User: An arginine stands out on my target, an amidoligase from Planctomycetota: it sits on a helix, its charge right beside a hydrophobic patch. How does an 88-residue minibinder meet this surface?

Target: MHANDIAFGIEIETHMPGNDRTPIGGYHNGLPVAWLPAGCKAERDGSIRTPAGRKPCEFVSPVLRGREGLQSVETAVDAIKDRGARVNESCGLHYAVMTIMWSR

Starting binder: DRDRDRDRDRDRDRDRLARRLRETFGPGPAALRIDVDLDESASEALPAPYRERYRQAVRDLRAAGASGDTERTIARLWALFRVIDAAR

In silico complex, binder last:
Amino acid sequence: MHANDIAFGIEIETHMPGNDRTPIGGYHNGLPVAWLPAGCKAERDGSIRTPAGRKPCEFVSPVLRGREGLQSVETAVDAIKDRGARVNESCGLHYAVMTIMWSR
Amino acid sequence: DRDRDRDRDRDRDRDRLARRLRETFGPGPAALRIDVDLDESASEALPAPYRERYRQAVRDLRAAGASGDTERTIARLWALFRVIDAAR
């Protein structure tokens, strides 16, 4: 058993500057984000309350693994913040953790 | 000592990530949920001295996830990784 057998994913609900040009997909139909770690996607989430001049954006990670997976979370969070993303009380960070080793 | 340096580096990485998440999302309001689909019986793949440590680490991670405490959840993920590495 290795730490990389521990798989998880994250979802980060934000609002972005209205003039940001990142392609944002529909609900459950995310689009790749070129400035995030490979496999990360952006999609709309209707639950996000969005101030005037901003737009809702949920970022969804691919399946992440082990310590490198946690490093990818840090990289993604930093990039999202640097891009001007912000959160309010309608936003959250969600995790799903699973072990894939049993999928024989 | 390389072992002490490696341990300090991993503790520092854990603390940095936890601090960064707190700085970005705040200490408490994020409804952070963790879906834990970890099979405690996977402990049977570990050497006997590590099986209960693995099971306890999984329970602690589930509890942290259920509480919505991001910092604790990250700490418990790292603790689970340490048990796995120690057992190798």

Expert: That arginine is R67. The binder's fourth helix lies against it and the target's L70 and I6, the first helix covers the target's E74, V77 and D78, and a short strand runs along target residues H94 to V97. All structures and binding effects here come from computing and scoring modelled interfaces, not from measurement. Each design is compared with the template, the best so far.

User: What does V36K+D85S do to the binder?

Expert: V36, in a loop, grazes the target's V97, while D85 forms a salt bridge with R67. Predicted affinity falls sharply, and no reliable pose emerges. Losing the bridge or putting a charge at a hydrophobic position could each be responsible.

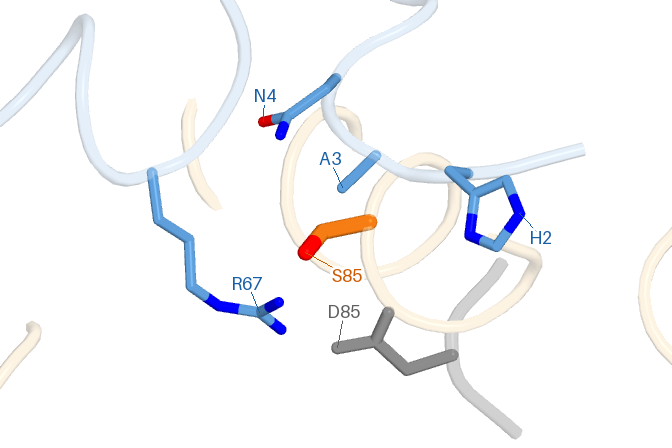
D85S overlaid on the earlier pose, with the old side chain gray, the new one orange, and target residues H2, A3, N4 and R67 blue. Here and below, any dashes link polar atoms that lie close in one sampled model; only those that persist from model to model count as bonds in the text.

User: And I34V?

Expert: I34, on the binder's strand, rests against the target's V97. The mutation is predicted to be very harmful, leaving the placement uncertain. Valine is only one carbon smaller, so this template may depend on a close fit there.

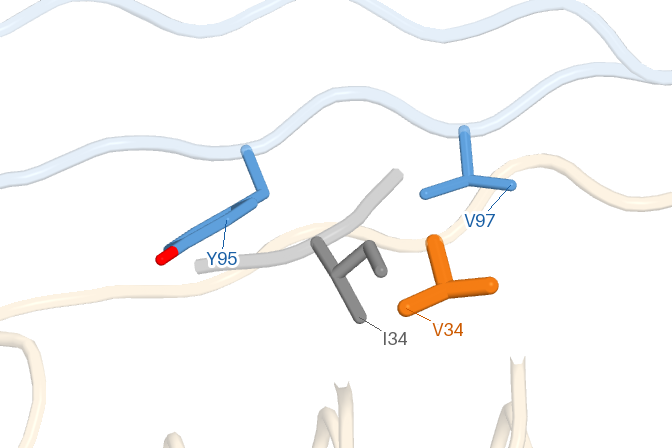
I34V with target residues Y95 and V97.

User: How about D37M?

Expert: Loop residue D37 only brushes the target's M98. This design is predicted to bind worse. Methionine might seem suited to a hydrophobic neighbor, but there is no dependable pose to explain the loss.

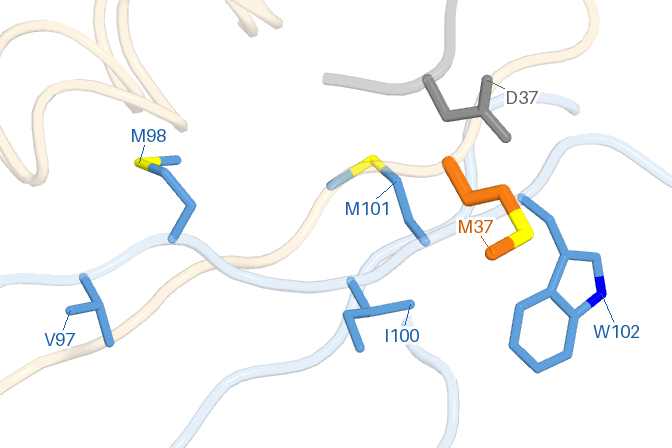
D37M with target residues V97, M98, I100, M101 and W102.

User: What happens with I34D?

Expert: This again replaces the side chain lying against the target's V97. It is far inferior by the score, with no settled pose. A carboxylate is costly to bury and probably cannot stand in for a hydrophobic contact.

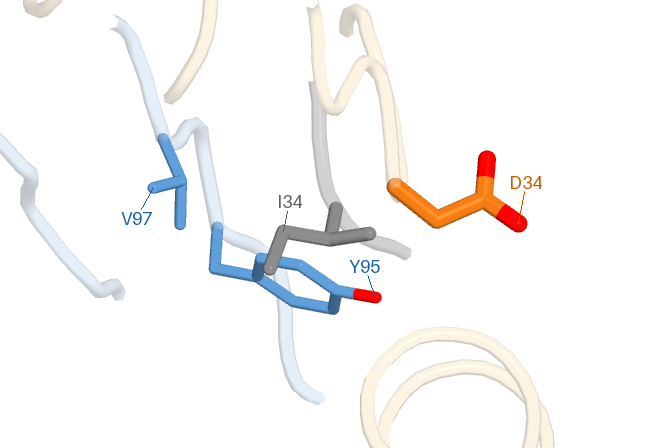
I34D with target residues Y95 and V97.

User: And D35N, next along the strand?

Expert: D35 sits against the target's A96. Predicted affinity rises, and this design becomes the template. N35 makes only light contact with the target's V97, M98 and T99, which hardly explains the gain. Removing a charge while keeping the size may let the strand settle more easily.

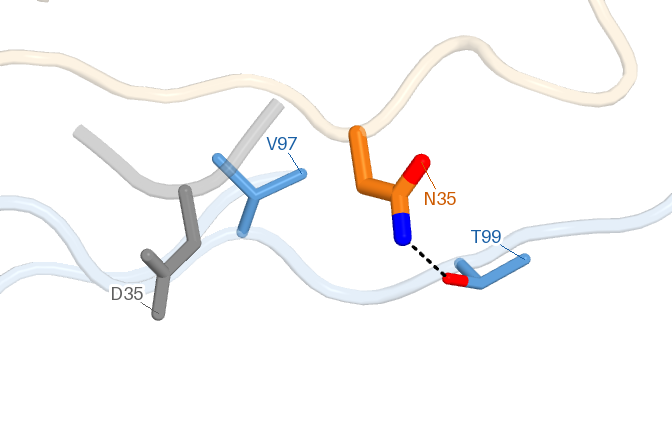
D35N, with the old binder overlaid on the new pose, beside target residues V97 and T99.

User: What about A30Y+D85N?

Expert: Loop residue A30 has no consistent target contact, and D85 pairs with R67. The combination is predicted to be very harmful and yields no trustworthy pose. Both designs that remove the D85 charge fare badly, but each carries another mutation, and here tyrosine could be crowding the loop.

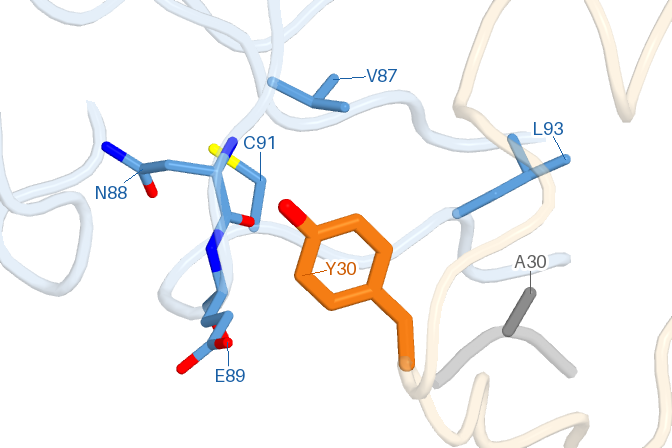
A30Y overlaid on the earlier pose, with target residues V87, N88, E89, C91 and L93.

User: How does A31L+L38I fare?

Expert: Both lie in loops: A31 makes no lasting contact, and L38 skims the target's I100. The design is inferior by the score. L31 reaches the target's V87, and I38 lightly meets its I6. These contacts do not account for the decline, and neither mutation can be singled out.

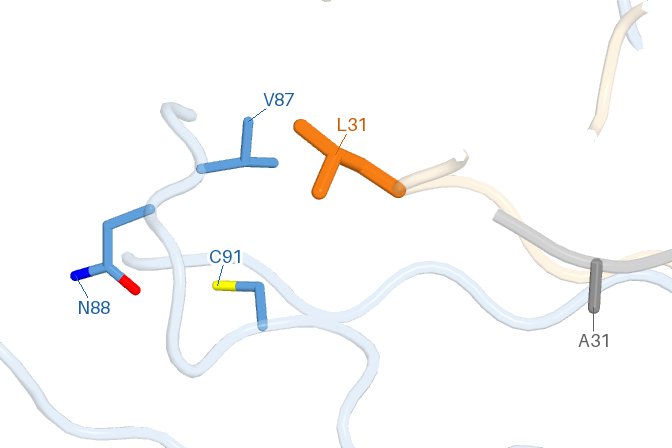
A31L, with the old binder overlaid on the new pose, near target residues V87, N88 and C91.

User: What does N35W do?

Expert: N35 lightly touches the target's V97 to T99. The design is predicted to bind much worse. Yet W35 lies against the target's G9, I10, E11 and V97 and forms a backbone hydrogen bond with G9, while binder R33 gains contact with the target's H94. However, binder I34 loses the contact it has in this template with the target's F8. The bulky ring may gain its contacts by displacing a more useful one.

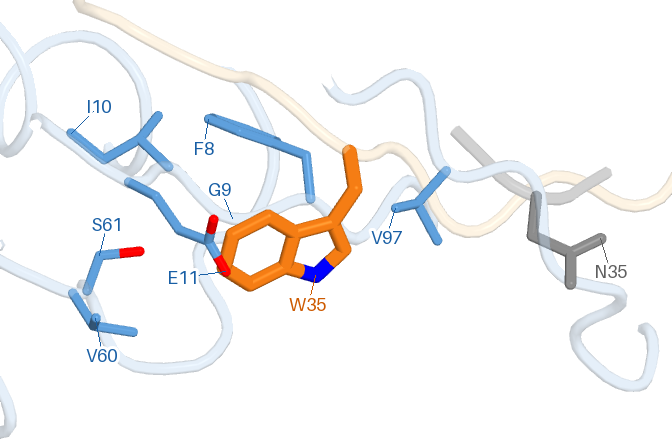
N35W, with the old binder overlaid on the new pose, among target residues including F8, G9, I10, E11 and V97.

User: And W78Y, on the fourth helix?

Expert: W78 leans on the target's R67 and L70. The mutation is predicted to be helpful and joins D35N in the template. Y78 keeps the L70 contact but leaves R67. The smaller ring may cover the leucine well enough while giving the arginine more room.

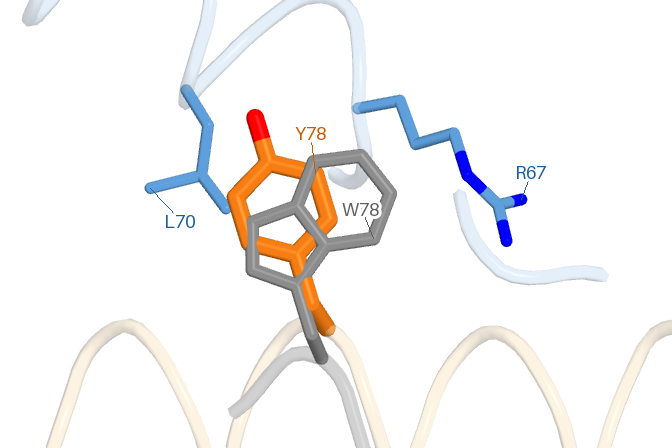
W78Y with target residues R67 and L70.

User: What about Y54M?

Expert: Y54, on the third helix, rests on the target's M1. The change is predicted to be harmless but no real gain, so the template stands. M54 still meets M1, suggesting that a ring is not required. Elsewhere, binder N35 gains a hydrogen bond to the target's E11, and binder L38 and A45 reach its I6 and M1 respectively, while binder D37 loses a backbone hydrogen bond with its A7.

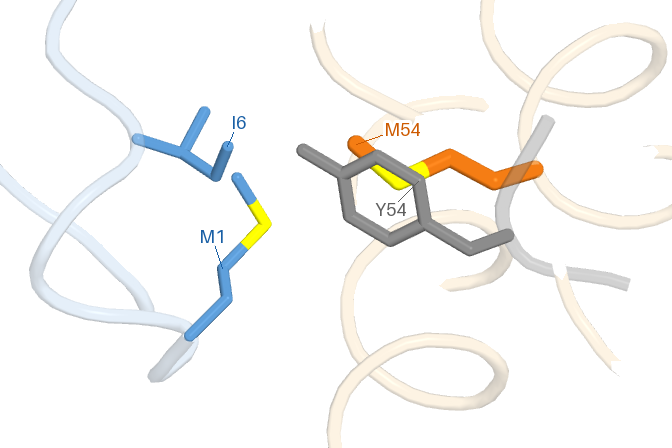
Y54M with target residues M1 and I6.

User: And R88Y, at the binder's C terminus?

Expert: R88 lies against the target's H2. Predicted affinity falls. Y88 instead rests on the target's M1 and hydrogen-bonds to its backbone. A flexible, charged side chain may suit this chain end better, or the H2 contact may be worth more than its replacement.

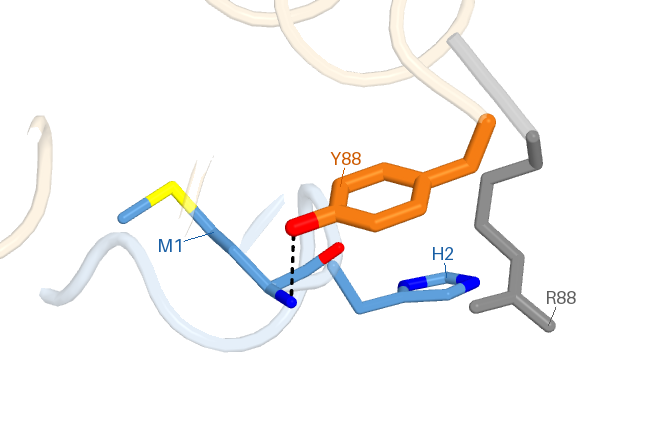
R88Y with target residues M1 and H2.

User: What does G28N+V36I do?

Expert: G28, in the loop before the strand, has no regular contact. V36 now sits against the target's F8 and shares a backbone hydrogen bond with its T99. The design is superior by the score, and both mutations enter the template. N28 nestles against the target's N88 and E89 and hydrogen-bonds to the backbone of N88, E89 and C91. I36 keeps F8, without the T99 bond. An amide is well suited to anchoring exposed backbone, and isoleucine adds hydrophobic surface, but their contributions cannot be separated.

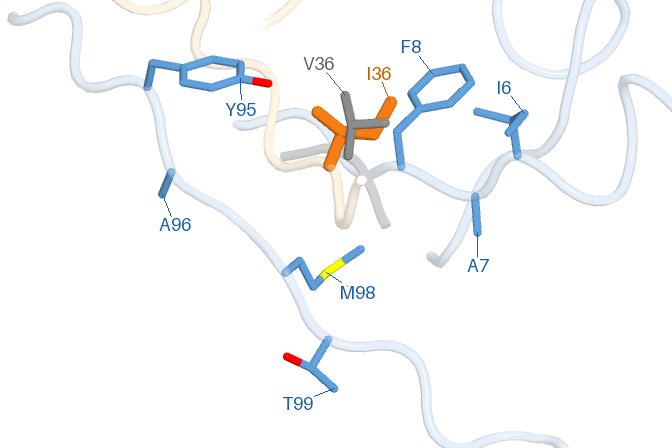
V36I with target residues including I6, A7, F8 and T99.

User: How about I34H?

Expert: I34 currently lies against the target's F8. Predicted affinity falls steeply, and the model finds no convincing pose. A flat, polar imidazole is probably a poor substitute for a branched hydrocarbon there.

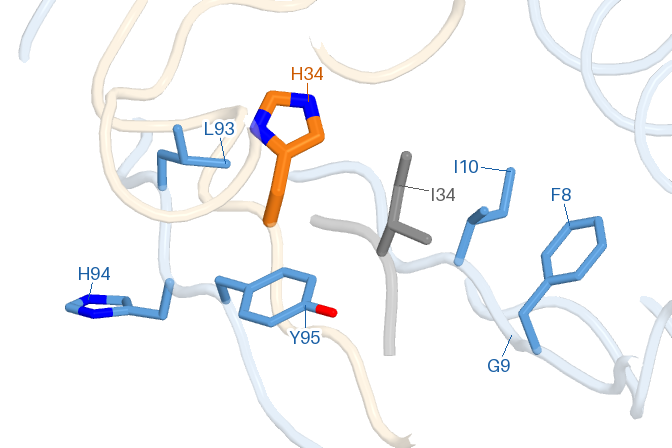
I34H overlaid on the earlier pose, with target residues including F8, I10, L93 and Y95.

User: And T70S?

Expert: Binder T70, on the fourth helix, has no persistent target contact. Predicted affinity is about level, and the template is kept. S70 also stays off the interface, which probably explains the indifference, although binder L38 gains a backbone hydrogen bond with the target's M101.

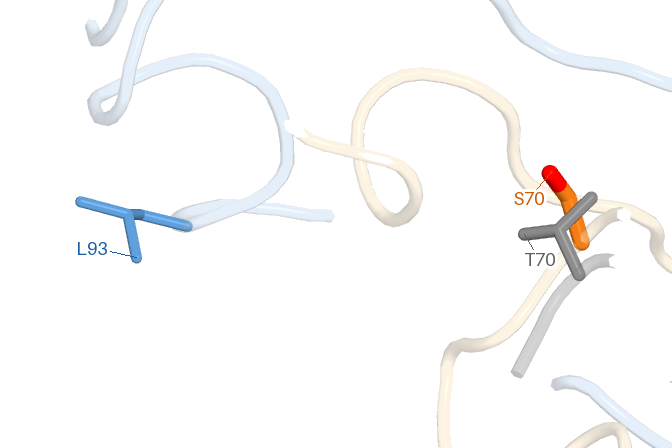
T70S with target residue L93.

User: What happens with A18L+I34V?

Expert: A18, on the first helix, makes no steady contact, and I34 meets the target's F8. The pair is predicted to be harmless, without displacing the template. L18 stays clear of the target and V34 keeps F8, while binder N28 loses its hydrogen bond to the target's E89 backbone. I34V alone is very harmful in the starting design's prediction, so either the altered strand contacts now tolerate valine or A18L compensates.

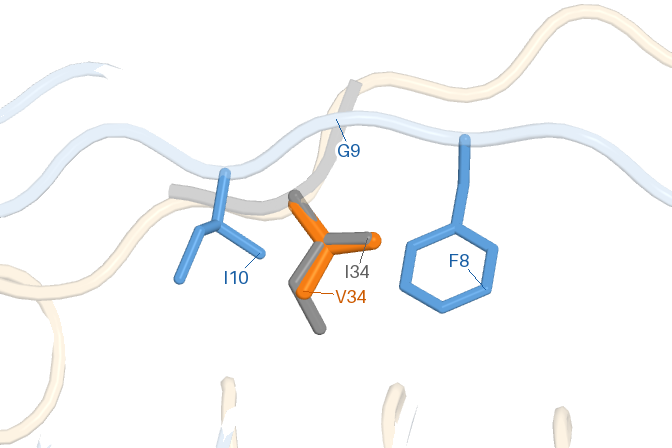
I34V with target residues F8, G9 and I10.

User: What about A30N?

Expert: In this template, A30 rests on the target's L93. The design is predicted to bind about as well, and the mutation is not carried forward. N30 just grazes the target's C91 and G92, so the L93 contact appears dispensable.

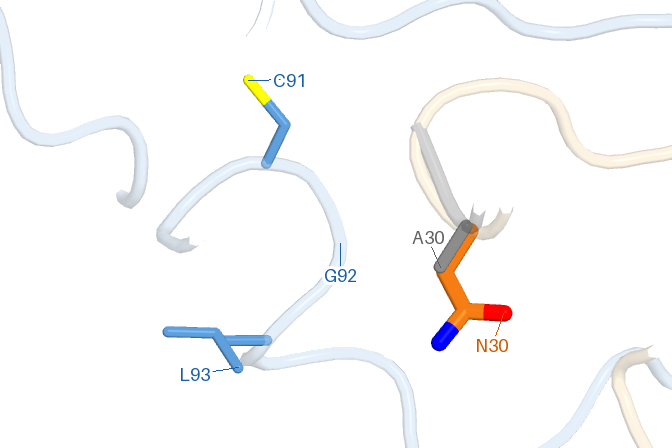
A30N with target residues C91, G92 and L93.

User: And A42G?

Expert: A42, on the second helix, has only a glancing contact with the target's M1. The result is roughly even by the score, and the template stays. G42 still brushes M1. Binder L38 and A45 gain contacts with the target's I6 and M1 respectively, while binder I36 loses F8. These shifts may cancel out.

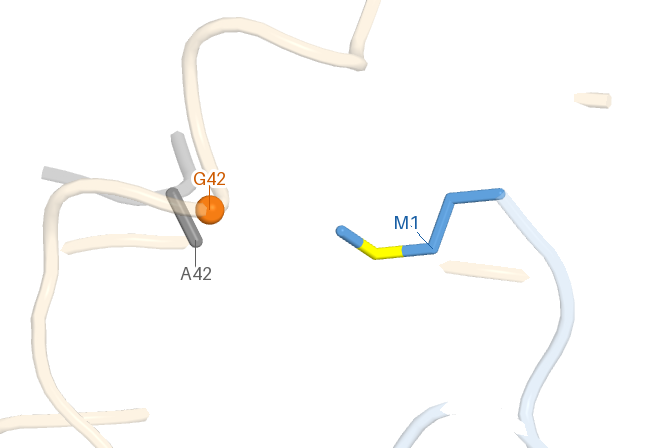
A42G with target residues including M1.

User: Which design is best overall?

Expert: The one carrying G28N+D35N+V36I+W78Y. It is predicted to bind far better than the start, with a confidently modelled interface.

Its sequence: DRDRDRDRDRDRDRDRLARRLRETFGPNPAALRINIDLDESASEALPAPYRERYRQAVRDLRAAGASGDTERTIARLYALFRVIDAAR

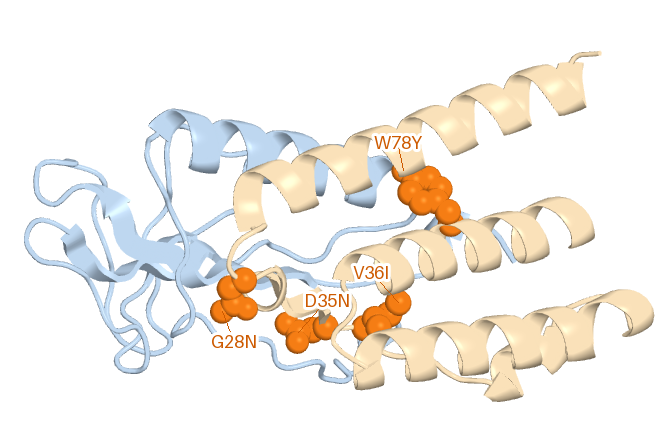
The final complex, with the target pale blue, the binder pale orange, and side chains that differ from the start as orange spheres.

User: So what does this target want from a binder?

Expert: The predictions favor a strand paired with the target's own: binder A31, R33 and N35 make backbone hydrogen bonds with the target's E13, E11 and G9 respectively, and R33 also forms a salt bridge with E11. Binder positions 34 and 36 suit branched hydrophobic side chains against the target's F8, and position 35 suits a small, neutral amide. Asparagine at 28 can grip the backbone of the target's N88 to C91 loop, though its benefit is seen only together with V36I.

On the fourth helix, tyrosine is favored over tryptophan at 78, against the target's L70. Binder L80, F81 and I84 cover the target's I6, and D85 pairs with R67. On the first helix, L17, L21 and F25 supply hydrophobic contacts, while R16, R20 and E23 form salt bridges with the target's E74, D78 and K81. Apart from 78 and 85, these helix positions are never varied, so their roles rest on the modelled structure.

The predictions disfavor aspartate or histidine at binder position 34, tryptophan at 35, methionine at 37 and tyrosine at 88, and they suggest caution about removing the D85 charge. Above all, they favor keeping the strand snug against the target's F8 over adding bulk for extra contacts.